The target was a bacterial DUF1330 domain-containing protein.

Target sequence: MKPKGTLWIAAFAALVVPMRVAHPQPSPTATAPAYYISEFELTDAEGIKPYSAAVESTFTPFGGRYVVRGGQAKSLEGDATKRVVIIAFPSFEQAQGWYDSPAYRAIQPIRHRSAKSRVYIVEGLRPEPN

Starting minibinder: NEEIRILMEILDFLFEILAPLLEKYYDAKDRGDEKTAKFTSGLIDIILAKIQFTAKLLKEAQRAAQ

The two are predicted to dock like this:
Amino acid sequence: MKPKGTLWIAAFAALVVPMRVAHPQPSPTATAPAYYISEFELTDAEGIKPYSAAVESTFTPFGGRYVVRGGQAKSLEGDATKRVVIIAFPSFEQAQGWYDSPAYRAIQPIRHRSAKSRVYIVEGLRPEPN
Amino acid sequence: NEEIRILMEILDFLFEILAPLLEKYYDAKDRGDEKTAKFTSGLIDIILAKIQFTAKLLKEAQRAAQ
Repeated sequence: MKPKGTLWIAAFAALVVPMRVAHPQPSPTATAPAYYISEFELTDAEGIKPYSAAVESTFTPFGGRYVVRGGQAKSLEGDATKRVVIIAFPSFEQAQGWYDSPAYRAIQPIRHRSAKSRVYIVEGLRPEPN
Repeated sequence: NEEIRILMEILDFLFEILAPLLEKYYDAKDRGDEKTAKFTSGLIDIILAKIQFTAKLLKEAQRAAQ
């Protein structure tokens, strides 16, 4: 059964097609996951709120999902641990594509003005075949 | 899936609108133009609400396709 509302969707899509952002497709082979890690300290707790409200919408189209979102962190050695966010992606390419996406770049200045952070992407372990 | 593709395009468009509103908001804040900042913040709130709604629809469509 075809989805209802195809006509309204087609009209709206015509208005946005020239500005479309390409979304990487998942690899058909077993690909190592990747993790975006943000170690941060809020400098403006009110100012971060629009970023916090929108950021998941920027990474979900790239297959991103939260793994850690500011949960407890206990420093064991070295410099004191800041708060941490970890977002998992199906691949390093999808994590990088998200970070470079117009959607994320639109809200990234909010984080820059509202927090001190160190951010990076790391490659995870490749899943083993069963 | 055509529904997922269209919802992703709508979401991209909403972020394209959001970007210049945020730039205008911060420019107004930096120069102390509170009238412009307040008006622009109201528009940003509207766009954020539409982003959240569209993202919800996209999640539902993706789960239905699994």

Every structure and binding outcome here came from computation, and none was measured.

## Candidate 1: L11E

We begin with L11E, in the binder's first helix, where leucine grazed the target's S57 and P61. Following L11E, the complex was predicted to be about equally stable, so the starting design remained the running best.

The glutamate hydrogen-bonded to target S57, but the binder shifted, parting its M8 from target P61 and its L22 from target I107. Gain and losses may have cancelled.

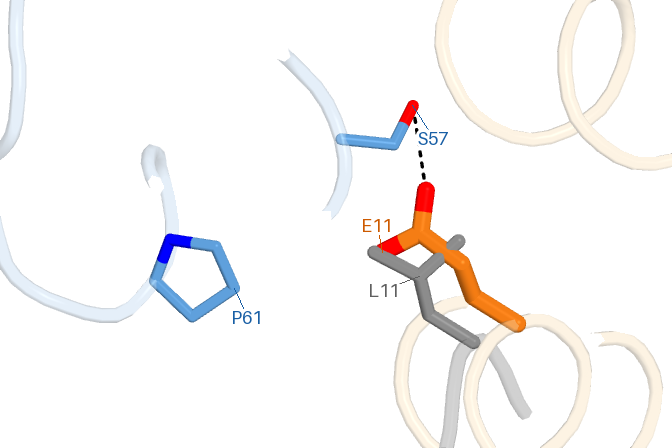
L11E, with the old side chain gray, the new one orange, and target S57 and P61 blue. These views use one predicted model apiece and draw its polar contacts as dashes; a bond that most other predictions lack is treated as absent in the text.

## Candidate 2: I51Y

In the second helix, I51Y replaced an isoleucine that lightly touched target S57. The I51Y variant probably bound far less strongly, according to the prediction, and was dropped.

The tyrosine lay against target A53 and A54, but with the binder in a different orientation. The ring may have been too large for the original fit.

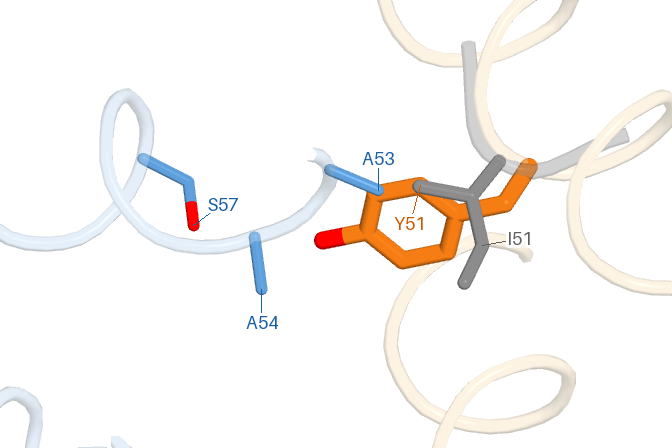
I51Y beside target A53, A54 and S57, with the old binder overlaid on the new pose.

## Candidate 3: Q52R

Next door, Q52R changed a glutamine that brushed target A53. Our model suggested that Q52R had little effect on recognition of the target, and it was not kept.

Arginine made the same faint contact. The binder shifted and again lost the packing of its M8 and L22 on target P61 and I107, respectively, apparently at little cost.

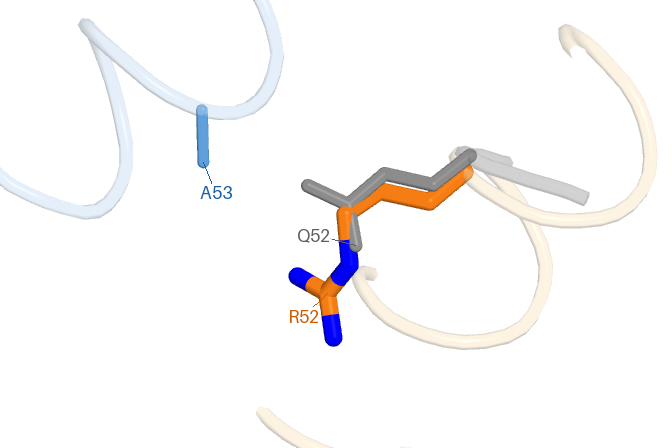
Q52R beside target A53.

## Candidate 4: L22K

Here L22K was examined, at a first-helix leucine nestled against target I107 and I110. Predicted binding was greatly diminished by it, and leucine stayed.

The variant could not be placed reliably on the target. A charged lysine was presumably a poor partner for those hydrophobic isoleucines.

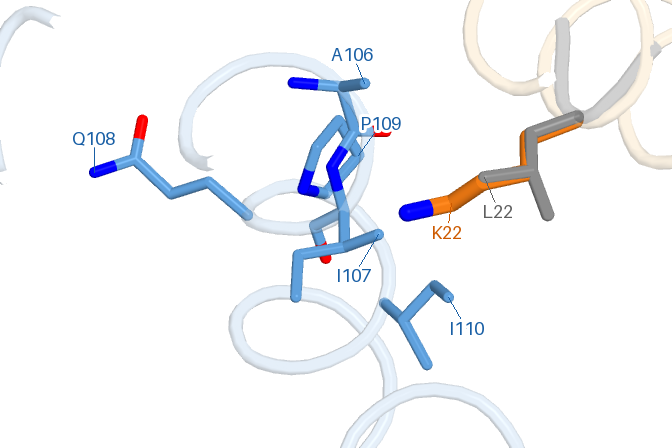
L22K overlaid on the earlier pose, with target residues A106 through I110.

## Candidate 5: E16D

E16D shortened a first-helix glutamate that rested against target M19. The change seemed to do next to nothing for predicted binding and was left behind.

Aspartate gave up M19 and just reached target P102, suggesting that the methionine contact contributed little.

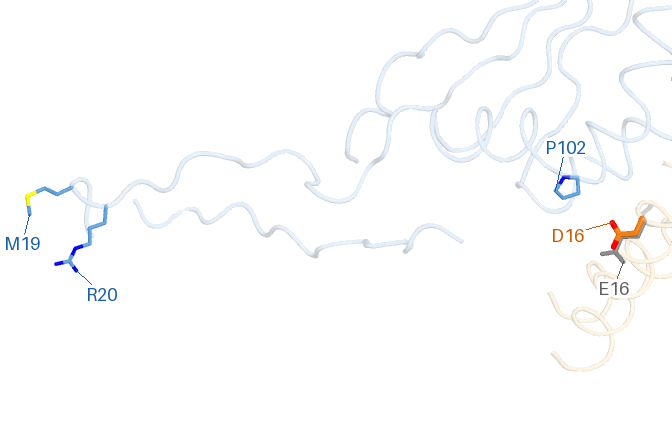
E16D with target M19, R20 and P102.

## Candidate 6: L18D

Also in the first helix, L18D replaced a leucine in marginal contact with target I107. Introduced into the binder, it gave a predicted affinity that was severely compromised, and it was discarded.

No dependable binding arrangement emerged. Aspartate may have brought charge too near a hydrophobic patch, or weakened the binder's own helix.

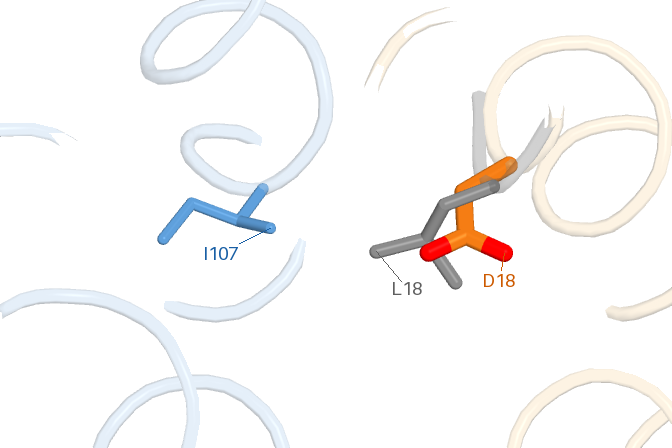
L18D overlaid on the earlier pose, near target I107.

## Candidate 7: I51D

I51D returned to the binder isoleucine that skimmed target S57. Following I51D, the modelled complex was far less stable, so the running best stood.

The binder's placement became uncertain. Bulk could hardly explain this result, so the position probably needed hydrophobic character as well as a suitable size.

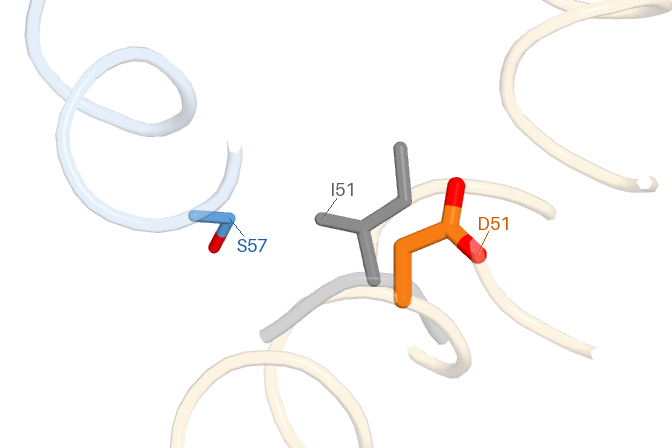
I51D overlaid on the earlier pose, near target S57.

## Candidate 8: I51N

I51N put a neutral amide in place of that same isoleucine beside target S57. The variant was expected to bind less strongly and was set aside.

Asparagine made no lasting contact with the target. Its penalty was milder than aspartate's, consistent with polarity being unwelcome here and negative charge more so.

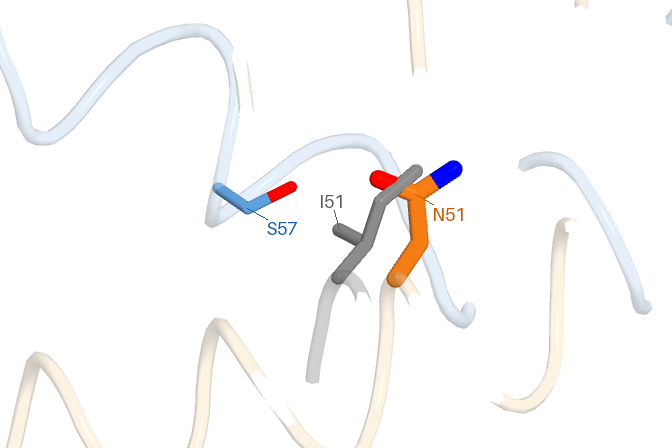
I51N near target S57.

## Candidate 9: F15L

F15L removed a first-helix ring seated among target A54, S57, T58, A103 and I107. Our model suggested that F15L greatly hindered recognition of the target, and phenylalanine was retained.

The prediction offered no trustworthy pose. Leucine was still hydrophobic, but probably lacked the size and flat shape to fill this space between target helices.

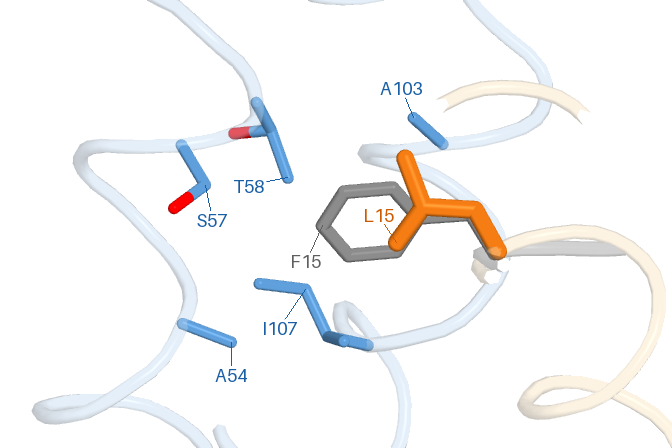
F15L overlaid on the earlier pose, among target A54, S57, T58, A103 and I107.

## Candidate 10: L11F

Next L11F was examined, at the binder leucine that grazed target S57 and P61. Computed binding was sharply diminished by it, and it went no further.

Phenylalanine pressed against both residues, but the binder moved and its F15 lost contact with target S57. Since glutamate had been tolerated here, the likelier problem was the ring's bulk disturbing the neighboring fit.

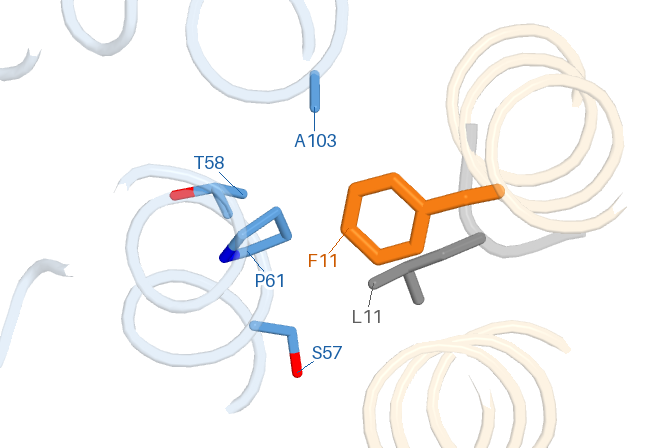
L11F with target S57, T58, P61 and A103.

## Candidate 11: L22F

L22F enlarged the binder leucine lying against target I107 and I110. The change seemed to hurt predicted binding badly and was rejected.

The ring kept I110 but touched target P50 in place of I107. Together with the lysine result, this suggested that the site needed a hydrophobic side chain of roughly leucine's shape.

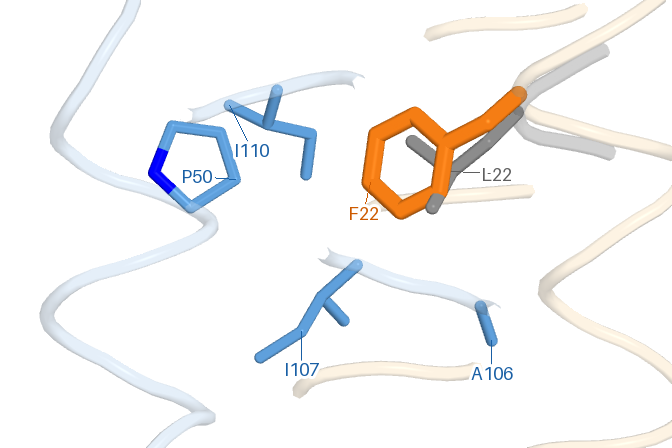
L22F with target P50, A106, I107 and I110.

## Candidate 12: T40Y

T40Y replaced a second-helix threonine that had no consistent contact with the target. Introduced into the binder, it gave an improved predicted affinity, and this candidate became the running best.

Tyrosine had no regular target partner either. The pose shifted, and binder L22 lost its packing against target I107. The contacts did not explain the gain.

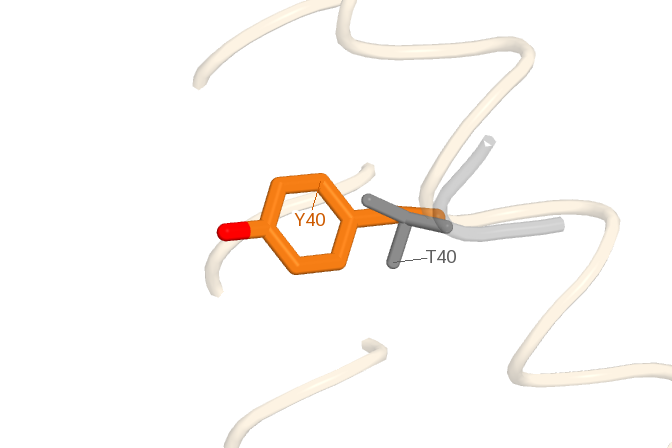
T40Y, with no target residue close enough to be drawn.

## Candidate 13: Q62M

On the T40Y background, Q62M changed a glutamate late in the second helix, also without a stable target contact. Following Q62M, the complex was predicted to be more stable, making T40Y/Q62M the running best.

Methionine only brushed target T60, but the binder resettled, with its F13 against target V16, its A55 against target S57 and its L58 against target T60. The benefit may have come from this wider packing.

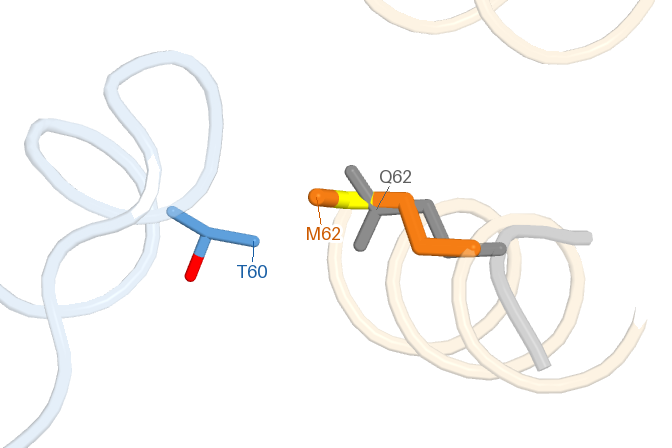
Q62M near target T60, with the old binder overlaid on the new pose.

## Candidate 14: D30Y

D30Y replaced a first-helix aspartate that formed a salt bridge with target R113. Judging by the prediction, the variant probably bound far less strongly than the running best, so aspartate stayed.

Tyrosine found no steady partner, and binder F13 came away from target V16. Losing the charge pair was the most plausible cause.

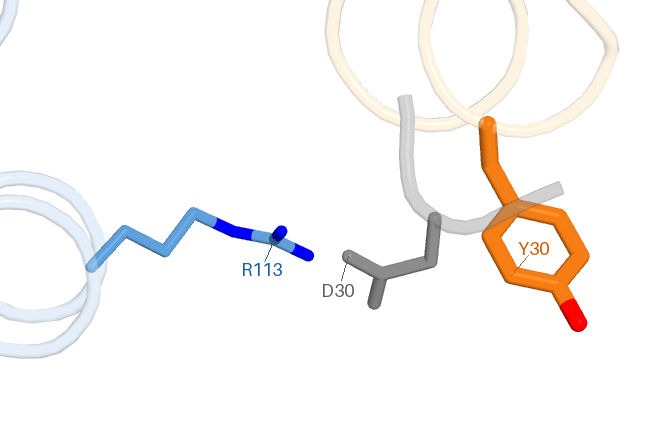
D30Y near target R113.

## Candidate 15: F15Y

F15Y added a hydroxyl to the binder ring surrounded by target A54, S57, T58, A103 and I107. Our model suggested that F15Y hindered recognition of the target, and it was not carried forward.

Tyrosine hydrogen-bonded to target S57 and the backbone of A54, while resting against T58, A103, A106 and I107. Elsewhere, binder F13 and L58 lost target V16 and T60, respectively. The new bonds perhaps failed to repay that lost packing and the cost of taking a hydroxyl out of water.

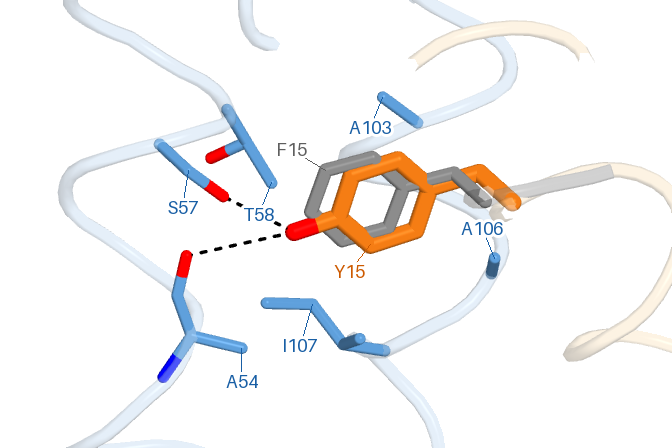
F15Y among target A54, S57, T58, A103, A106 and I107.

## Candidate 16: A55N

Here A55N was examined, at a second-helix alanine sitting against target S57. Predicted binding was enhanced by it, and the substitution joined the running best.

Asparagine kept the S57 contact and reached target T60, adding packing and a hydrogen bond, although binder F13 left target V16. A small amide probably suited this hydroxyl-bearing patch.

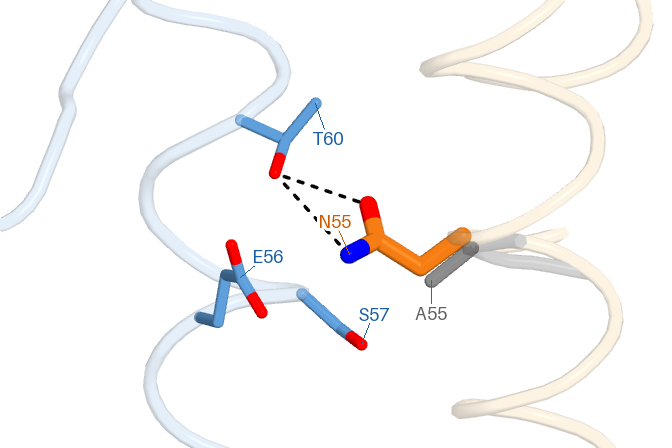
A55N with target E56, S57 and T60.

## The design and its lessons

The overall best was T40Y/Q62M/A55N, which was predicted to bind far better than the starting design and had a confidently modelled interface.

Final sequence: NEEIRILMEILDFLFEILAPLLEKYYDAKDRGDEKTAKFYSGLIDIILAKIQFTNKLLKEAMRAAQ

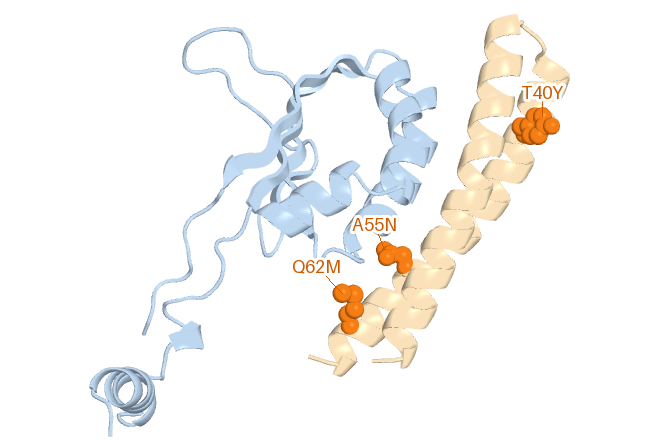
The final complex, with the target pale blue, the binder pale orange and the T40Y/Q62M/A55N side chains as orange spheres.

So what did this target want from a binder? On the first helix, the predictions favored phenylalanine at 15, fitted among target A54, S57, T58, A103 and I107; leucine at 22, against target I107 and I110; and aspartate at 30, paired with target R113. Binder M8, A19 and Y26 extended that face, though they were never varied.

On the second helix, they favored asparagine at 55 for target S57 and T60, methionine at 62 and, for unclear reasons, tyrosine at 40. In the final model, binder Q52 hydrogen-bonded to the backbone of target A53. The untested binder residues L48 and L58 added packing, and K59, also untested, formed a salt bridge with target E56.

The predictions also favored keeping the binder's aliphatic L18 and I51, despite their slight target contacts. They argued against the charges tried at 18, 22 and 51, an amide at 51, aromatic rings at 11, 22, 30 and 51, and either shrinking the side chain at 15 or giving it a hydroxyl.